Minibinder mutations against an ADP ribosyltransferase domain-containing protein

The target is an ADP ribosyltransferase domain-containing protein from Rotaria sp. Silwood2.

Target sequence: MANHLVRFRFVLKDIYDQLGDLMALELNAQTREVYRGQQMHFSEILDLFNSFKQNAPIIVNSFFSTSLDRHMAVGFLIAGCDKEHSMAHVPVLFTINIRKQDASSDWPFADISKLSNFHDEAEILFSPGHMFMIEKFQTIHEYDTMIYSIEMRLHNEAKFNLNDHYNRLKS

Starting binder sequence: DDAEEEIESLKRRFRAFAELSPDPEANEPRFDKAFETLRDAYENDGDEEIREAFRALQQLAAEAMQELS

Predicted starting complex, target first:
Amino acid sequence: MANHLVRFRFVLKDIYDQLGDLMALELNAQTREVYRGQQMHFSEILDLFNSFKQNAPIIVNSFFSTSLDRHMAVGFLIAGCDKEHSMAHVPVLFTINIRKQDASSDWPFADISKLSNFHDEAEILFSPGHMFMIEKFQTIHEYDTMIYSIEMRLHNEAKFNLNDHYNRLKS
Amino acid sequence: DDAEEEIESLKRRFRAFAELSPDPEANEPRFDKAFETLRDAYENDGDEEIREAFRALQQLAAEAMQELS
């Protein structure tokens, strides 16, 4: 058991370090939009909307995978609507606006397409603990399916101690 | 039991959501009716009834969000 936990931590650190290295190599990263389609419990949508109206940041506590290809993200989301889910789950499309000034060595994110077996996939992976501000919250229809469309930007406060802020929100 | 906890949790979140409106009491009867429908569907233990009750709740919330936007 202890040996497995040590190996797990080592793998996570290695992934984290690789993301930082990839991000540093992206010298002229342009503003981009990245997308994530996700089924979410309806209660989470209410929480997100309240955060939007209160101008409160949200925190993603896991690795967060996104795509540069909106059609792919929507396609996966729609294909998942027929699968077994809790009856209270709804489809959500996140759109994230990334700017060059959003890069931070403390919370790396990078295009990992060159590391995957599918080099043509445009995947941007975010390390855990990123904070976002919701800028737009609406419903849309795609393929006759109602989808919650949530546009957000990175909330990178270089002049804060984000770890202290993050710990307060978690507790 | 678990269903009742889920309904009460959603009602708390809807109350917080409704207070964002300039007139939160205007929407309250529609939400209350939708929650009663959901409770009845759980009591009947009908999967299709439960699914439709959630869909109706989701539609009401979407309409209210659009009004608040």

All structures and outcomes here are computed predictions, not experimental measurements.

Problem: With the starting binder as the parent, is E6K/R13Q predicted to be affinity-enhancing, affinity-reducing or affinity-neutral?

Solution: Affinity-reducing, by prediction. On the parent's first helix, E6 hydrogen-bonds to target H41, while R13 lies against target S43 and L46 and forms a salt bridge with target D47. The variant cannot be placed reliably on the target. Glutamine's lack of charge may contribute, as may the charge reversal at position 6.

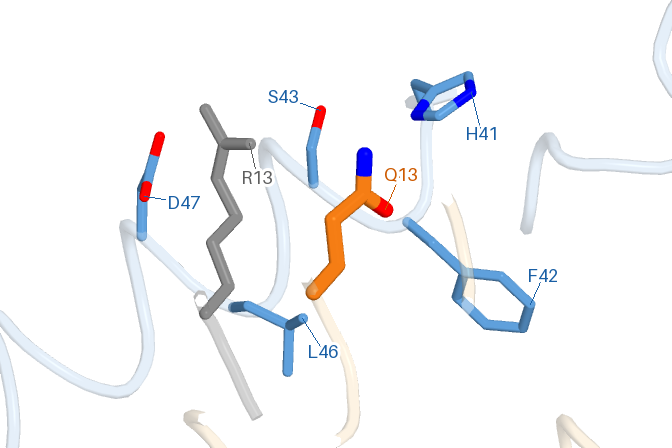
R13Q, with the old side chain in gray, the new in orange, and target H41, F42, S43, L46 and D47 in blue. Dashes in these pictures mark polar contacts in a single prediction; the text follows the consensus of the predictions, so the two can differ.

Problem: Would F54L/A62G be worth keeping for binding purposes?

Solution: No, predicted binding declines. On the binder's third helix, F54 rests against target M87 and A88, and A62 just grazes target T139, M146 and Y148. The variant's contacts are uncertain, but both mutations remove nonpolar surface, and glycine may also loosen the helix.

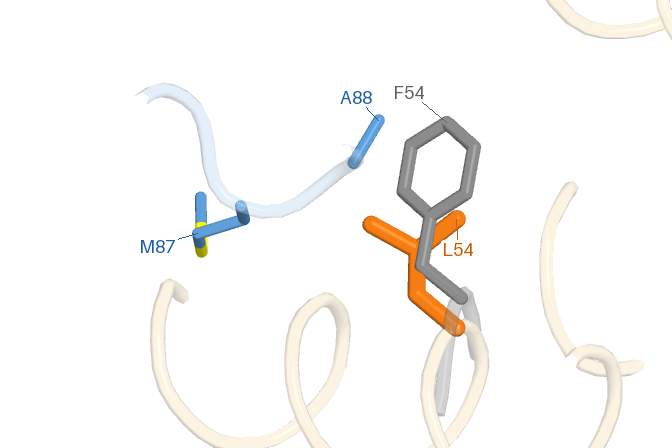
F54L beside target M87 and A88.

Problem: Does F14Y/L68R make this a weaker binder?

Solution: Yes, it is predicted to be weaker, with no dependable bound structure. Binder F14 meets target F42 and L46, a greasy patch that may not suit a hydroxyl. Binder L68 touches target F49 and hydrogen-bonds through its backbone to target K53. Arginine could keep that bond but would bring charge to a hydrophobic contact.

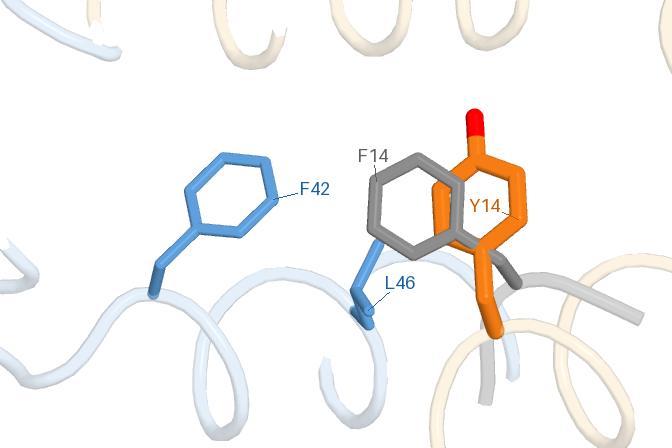
F14Y beside target F42 and L46.

Problem: How should the effect of R13Q/L68I on affinity be categorised?

Solution: As affinity-reducing in the model, which leaves the variant's placement unresolved. Glutamine again cannot form the salt bridge to target D47, and beta-branched isoleucine may fit target F49 less well than leucine. Either mutation could be responsible.

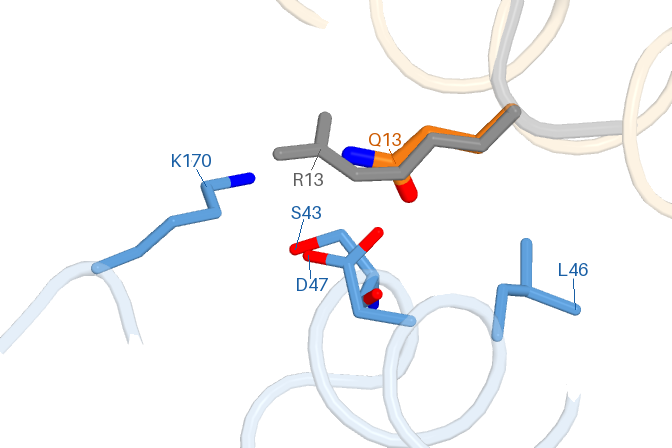
R13Q with target S43, L46, D47 and K170.

Problem: If F54W were adopted, would it be worth keeping?

Solution: Not especially; computed binding barely changes, and the parent stays. The larger ring keeps target M87 and A88 and also reaches target F42. Elsewhere, binder R51 gains contact with target M87 while binder L20 loses target F49, so the changes may cancel.

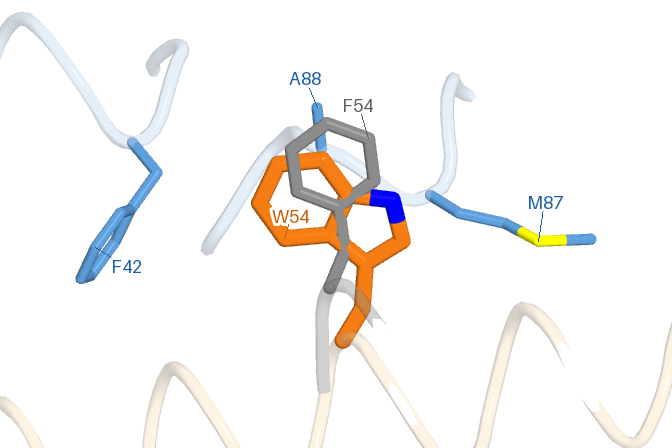
F54W with target F42, M87 and A88.

Problem: Does F17Q/A61M weaken binding?

Solution: Yes, weaker binding is expected, and no clear docking emerges. In the parent, F17 contacts target F49 and A61 sits against target F42. Glutamine may be too polar for the first contact, or methionine too bulky for the second.

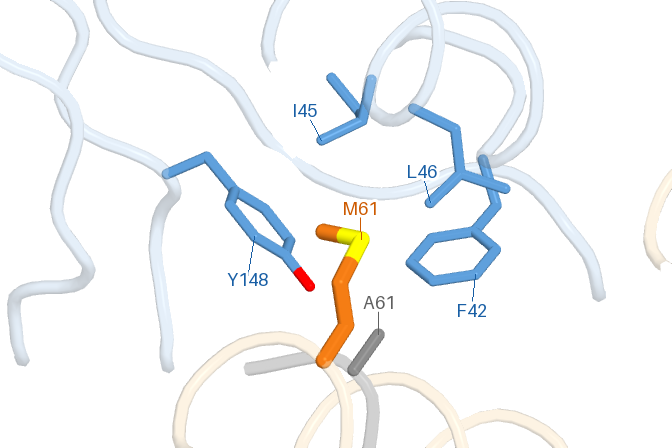
A61M with target F42, I45, L46 and Y148.

Problem: Is L20M affinity-enhancing, affinity-reducing or affinity-neutral in the model?

Solution: It is predicted to be affinity-neutral and is not carried forward. On the binder's first helix, leucine touches target F49 and K53, whereas methionine touches target N50 and K53. Binder R13 also loses its close packing against target D47. Position 20 seems to tolerate another nonpolar chain of similar size.

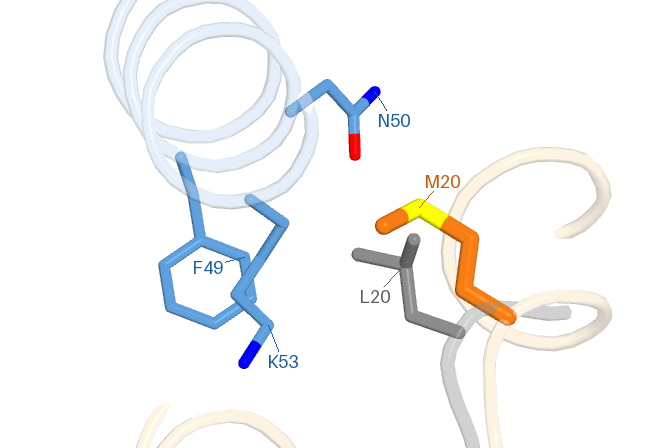
L20M with target F49, N50 and K53.

Problem: Would R13K/S69L be worth adopting?

Solution: Yes, predicted binding improves, and this variant becomes the parent. K13 preserves arginine's contacts, including the salt bridge to target D47. At the binder's C-terminus, serine hardly reaches target F49 and F137, whereas leucine settles against target F49 and F52. That added hydrophobic contact is a plausible cause, though neither mutation is tested alone on this parent.

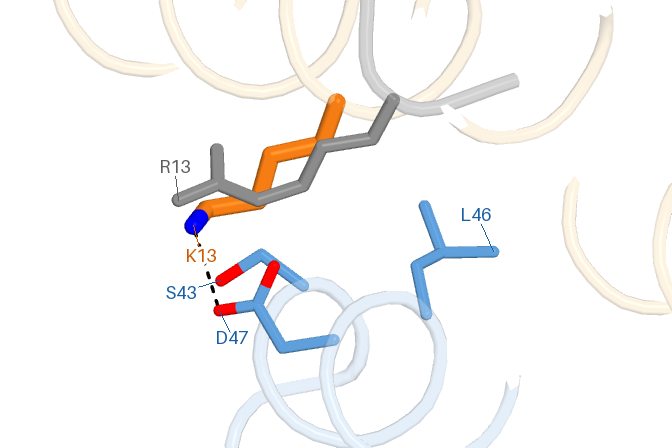
R13K with target S43, L46 and D47.

Problem: Does L69K make the new parent a weaker binder?

Solution: Yes, modelled binding is weaker, and the bound arrangement becomes uncertain. Lysine replaces the leucine lying against target F49 and F52. Because this is the only mutation, it suggests that these aromatic rings prefer a hydrophobic partner to a charged one.

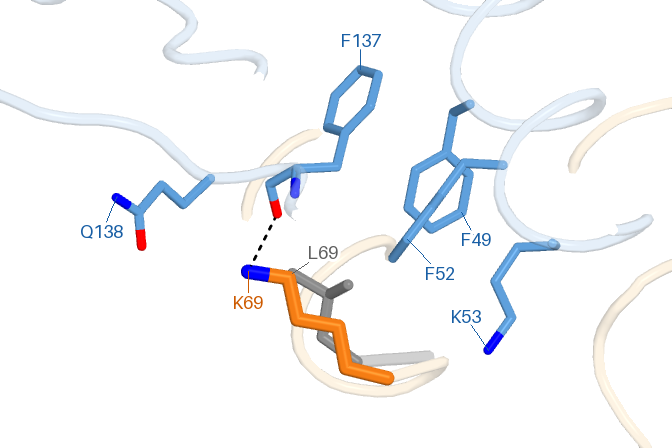
L69K with target F49, F52, K53, F137 and Q138.

Problem: Which category fits F14L/L20R: enhancing, reducing or neutral?

Solution: Reducing, for predicted affinity. The parent's F14 covers target F42 and L46, and its L20 meets target F49, N50 and K53. Without a trustworthy complex, the reasons are tentative: leucine may underfill the ring's space, and arginine may repel target K53.

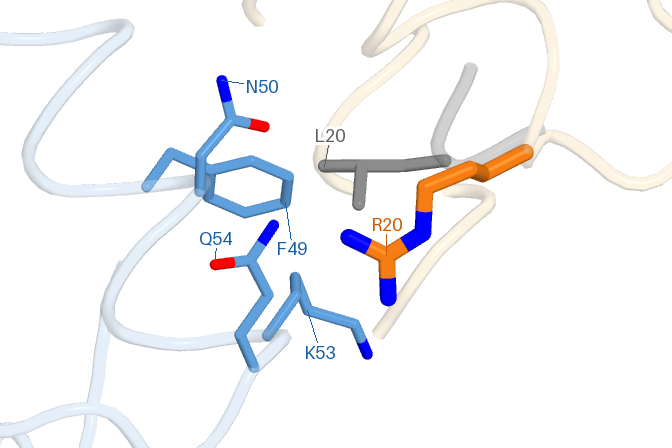
L20R with target F49, N50, K53 and Q54.

Problem: If E6L/K13Y were adopted, would binding benefit?

Solution: No, predicted binding declines sharply, and the model finds no convincing placement. Leucine cannot reproduce the hydrogen bond from binder E6 to target H41, nor tyrosine the salt bridge from binder K13 to target D47. Losing both polar links may explain the large drop.

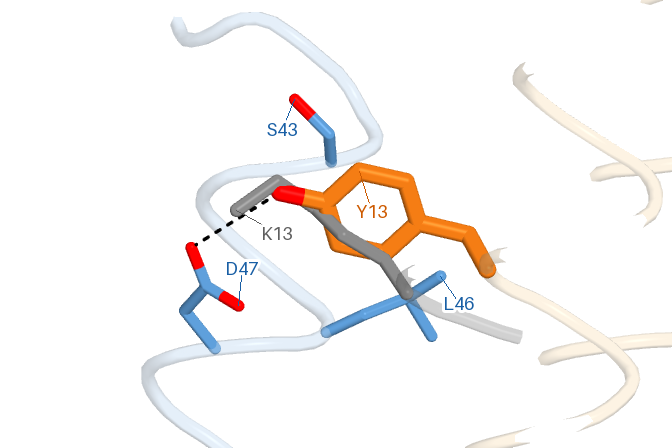
K13Y with target S43, L46 and D47.

Problem: Does A16I/F17Y give a weaker binder?

Solution: Yes, as computed, and its position on the target is unclear. Binder A16 only brushes target N50, while binder F17 nestles against target L46 and F49. Isoleucine may crowd that polar edge, or the tyrosine hydroxyl may sit poorly among nonpolar neighbours.

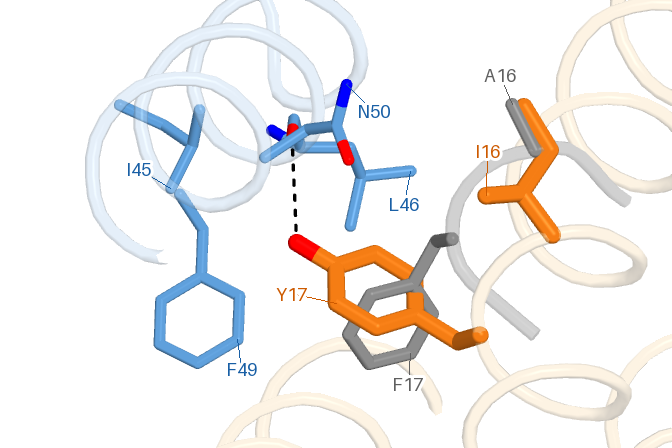
A16I/F17Y with target I45, L46, F49 and N50.

Problem: Does F14I/F54I count as enhancing, reducing or neutral?

Solution: It is predicted to reduce affinity. Binder I14 still reaches target L46 but loses the contact that phenylalanine makes with target F42. Binder I54 retains target M87 and A88. The visible loss is at position 14, although two beta-branched residues could also strain the helices.

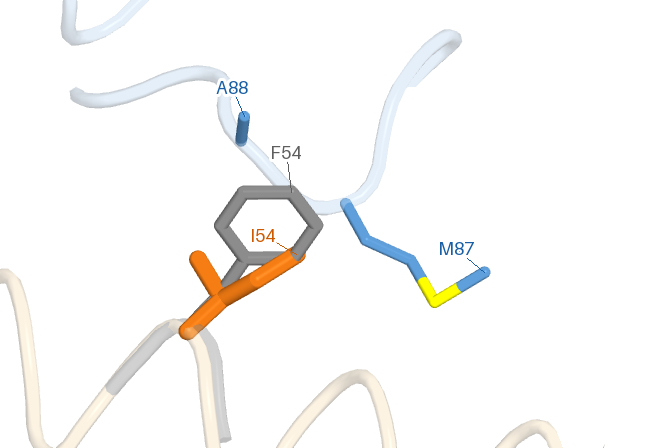
F54I beside target M87 and A88.

Problem: Is L10F/K13R worth keeping?

Solution: No, expected binding declines. Binder L10 touches target H41 and S43, whereas F10 meets target H41, F42 and A88. R13 keeps the salt bridge to target D47 and hydrogen-bonds to target S43, but no longer lies closely against target L46 or D47. Binder E6 also loses its bond to target H41. The bulkier pair may shift how the first helix sits.

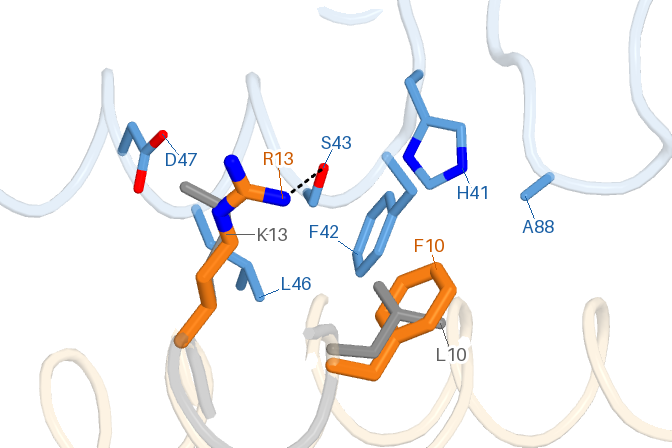
L10F/K13R with target H41, F42, S43, L46, D47 and A88.

Problem: Does L20N/D47E weaken the binder's hold?

Solution: Yes, the predicted hold is weaker. Binder L20 contacts target F49, N50 and K53, but polar asparagine only skims N50. The binder's own position 47, on its third helix, touches target M87 with either acid, so the lost leucine contacts are the likelier cause.

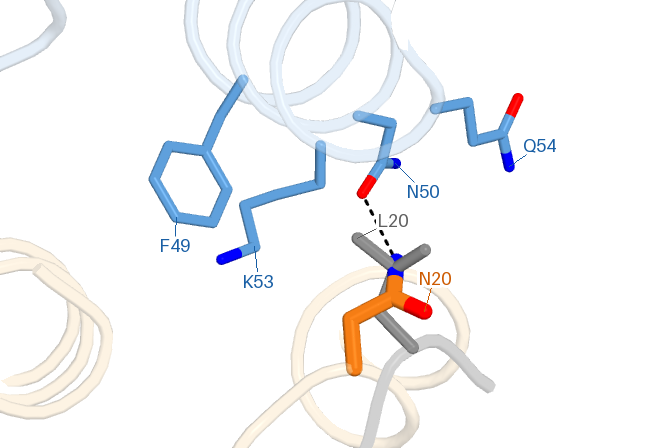
L20N with target F49, N50, K53 and Q54.

Problem: How should Q58K be categorised for affinity?

Solution: As affinity-enhancing by prediction, making this variant the parent. On the third helix, lysine keeps glutamine's contacts with target F42 and V90 and adds hydrogen bonds to the backbone of target M87 and H89. Its long stem and amino tip appear to suit a nonpolar patch bordered by carbonyls.

Elsewhere, binder L10 and L57 gain target F42, and binder M65 gains target I45. Binder E6, D47 and A61 lose their respective links to target H41, M87 and F42.

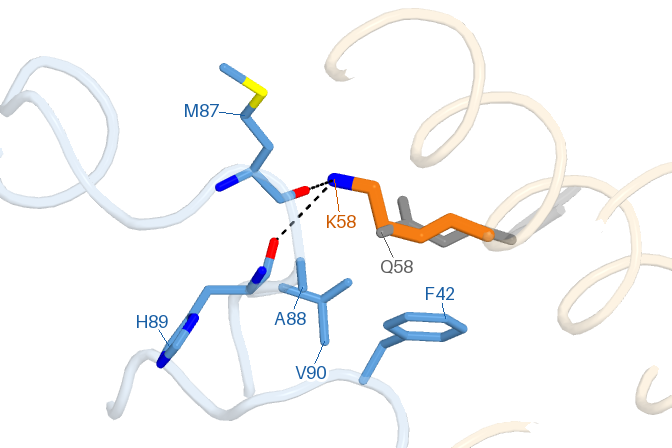
Q58K with target F42, M87, A88, H89 and V90.

Problem: If F17L/A62T were adopted, would it be worth keeping?

Solution: Yes, predicted binding improves greatly, and both mutations are kept. Binder L17 holds target L46 and F49 as phenylalanine does. Binder A62 scarcely meets target Y148, but T62 presses against it and forms a hydrogen bond.

Binder K13 gains contact with target L46, binder R55 with target M87, and binder K58 bonds to the backbone of target S86. Binder L20 loses target N50, while binder I50 and F54 lose target M87. The new hydrogen bonds and a resettled interface may both help, but the two mutations' shares cannot be separated.

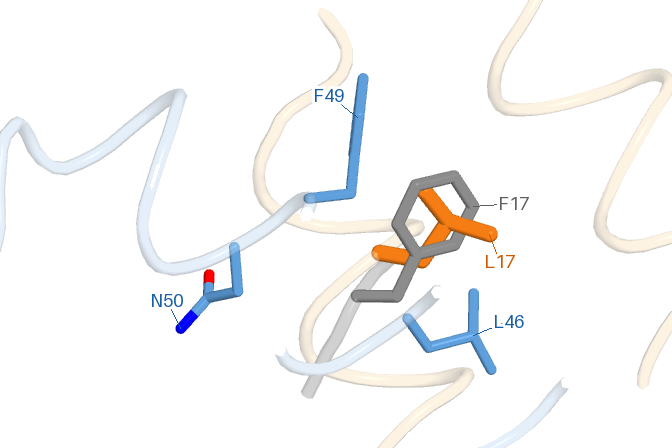
F17L with target L46, F49 and N50.

The best design overall is R13K/F17L/Q58K/A62T/S69L, predicted to bind far better than the start, with a confidently modelled interface.

Final binder sequence: DDAEEEIESLKRKFRALAELSPDPEANEPRFDKAFETLRDAYENDGDEEIREAFRALKQLATEAMQELL

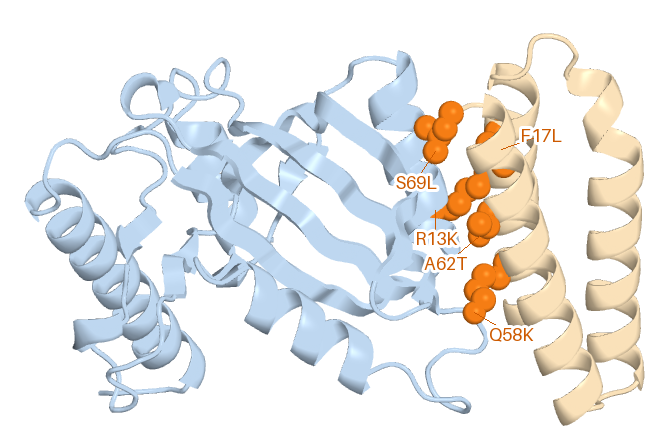
The final complex, with the target in pale blue, the binder in pale orange and side chains that differ from the start as orange spheres.

The predictions favor a hydrophobic face, built from the binder's first and third helices, over target F42, L46 and F49. Binder L10, F14, L57 and A61 gather around target F42, while binder L17, L20, M65, L68 and L69 surround target F49. Phenylalanine remains the preferred choice at 14, and leucine serves well at 17 and 69. Methionine at 20 and tryptophan at 54 are tolerated without clear gain.

Around that face, the predictions favor a positive residue at 13 for target D47, lysine at 58 for the backbone of target S86, M87 and H89, and threonine at 62 for target Y148. They argue against lysine at 69. Less directly, since the evidence comes from paired mutations, they discourage removing the charge at 13, replacing F14, or putting polar side chains at 17, 20 and 68.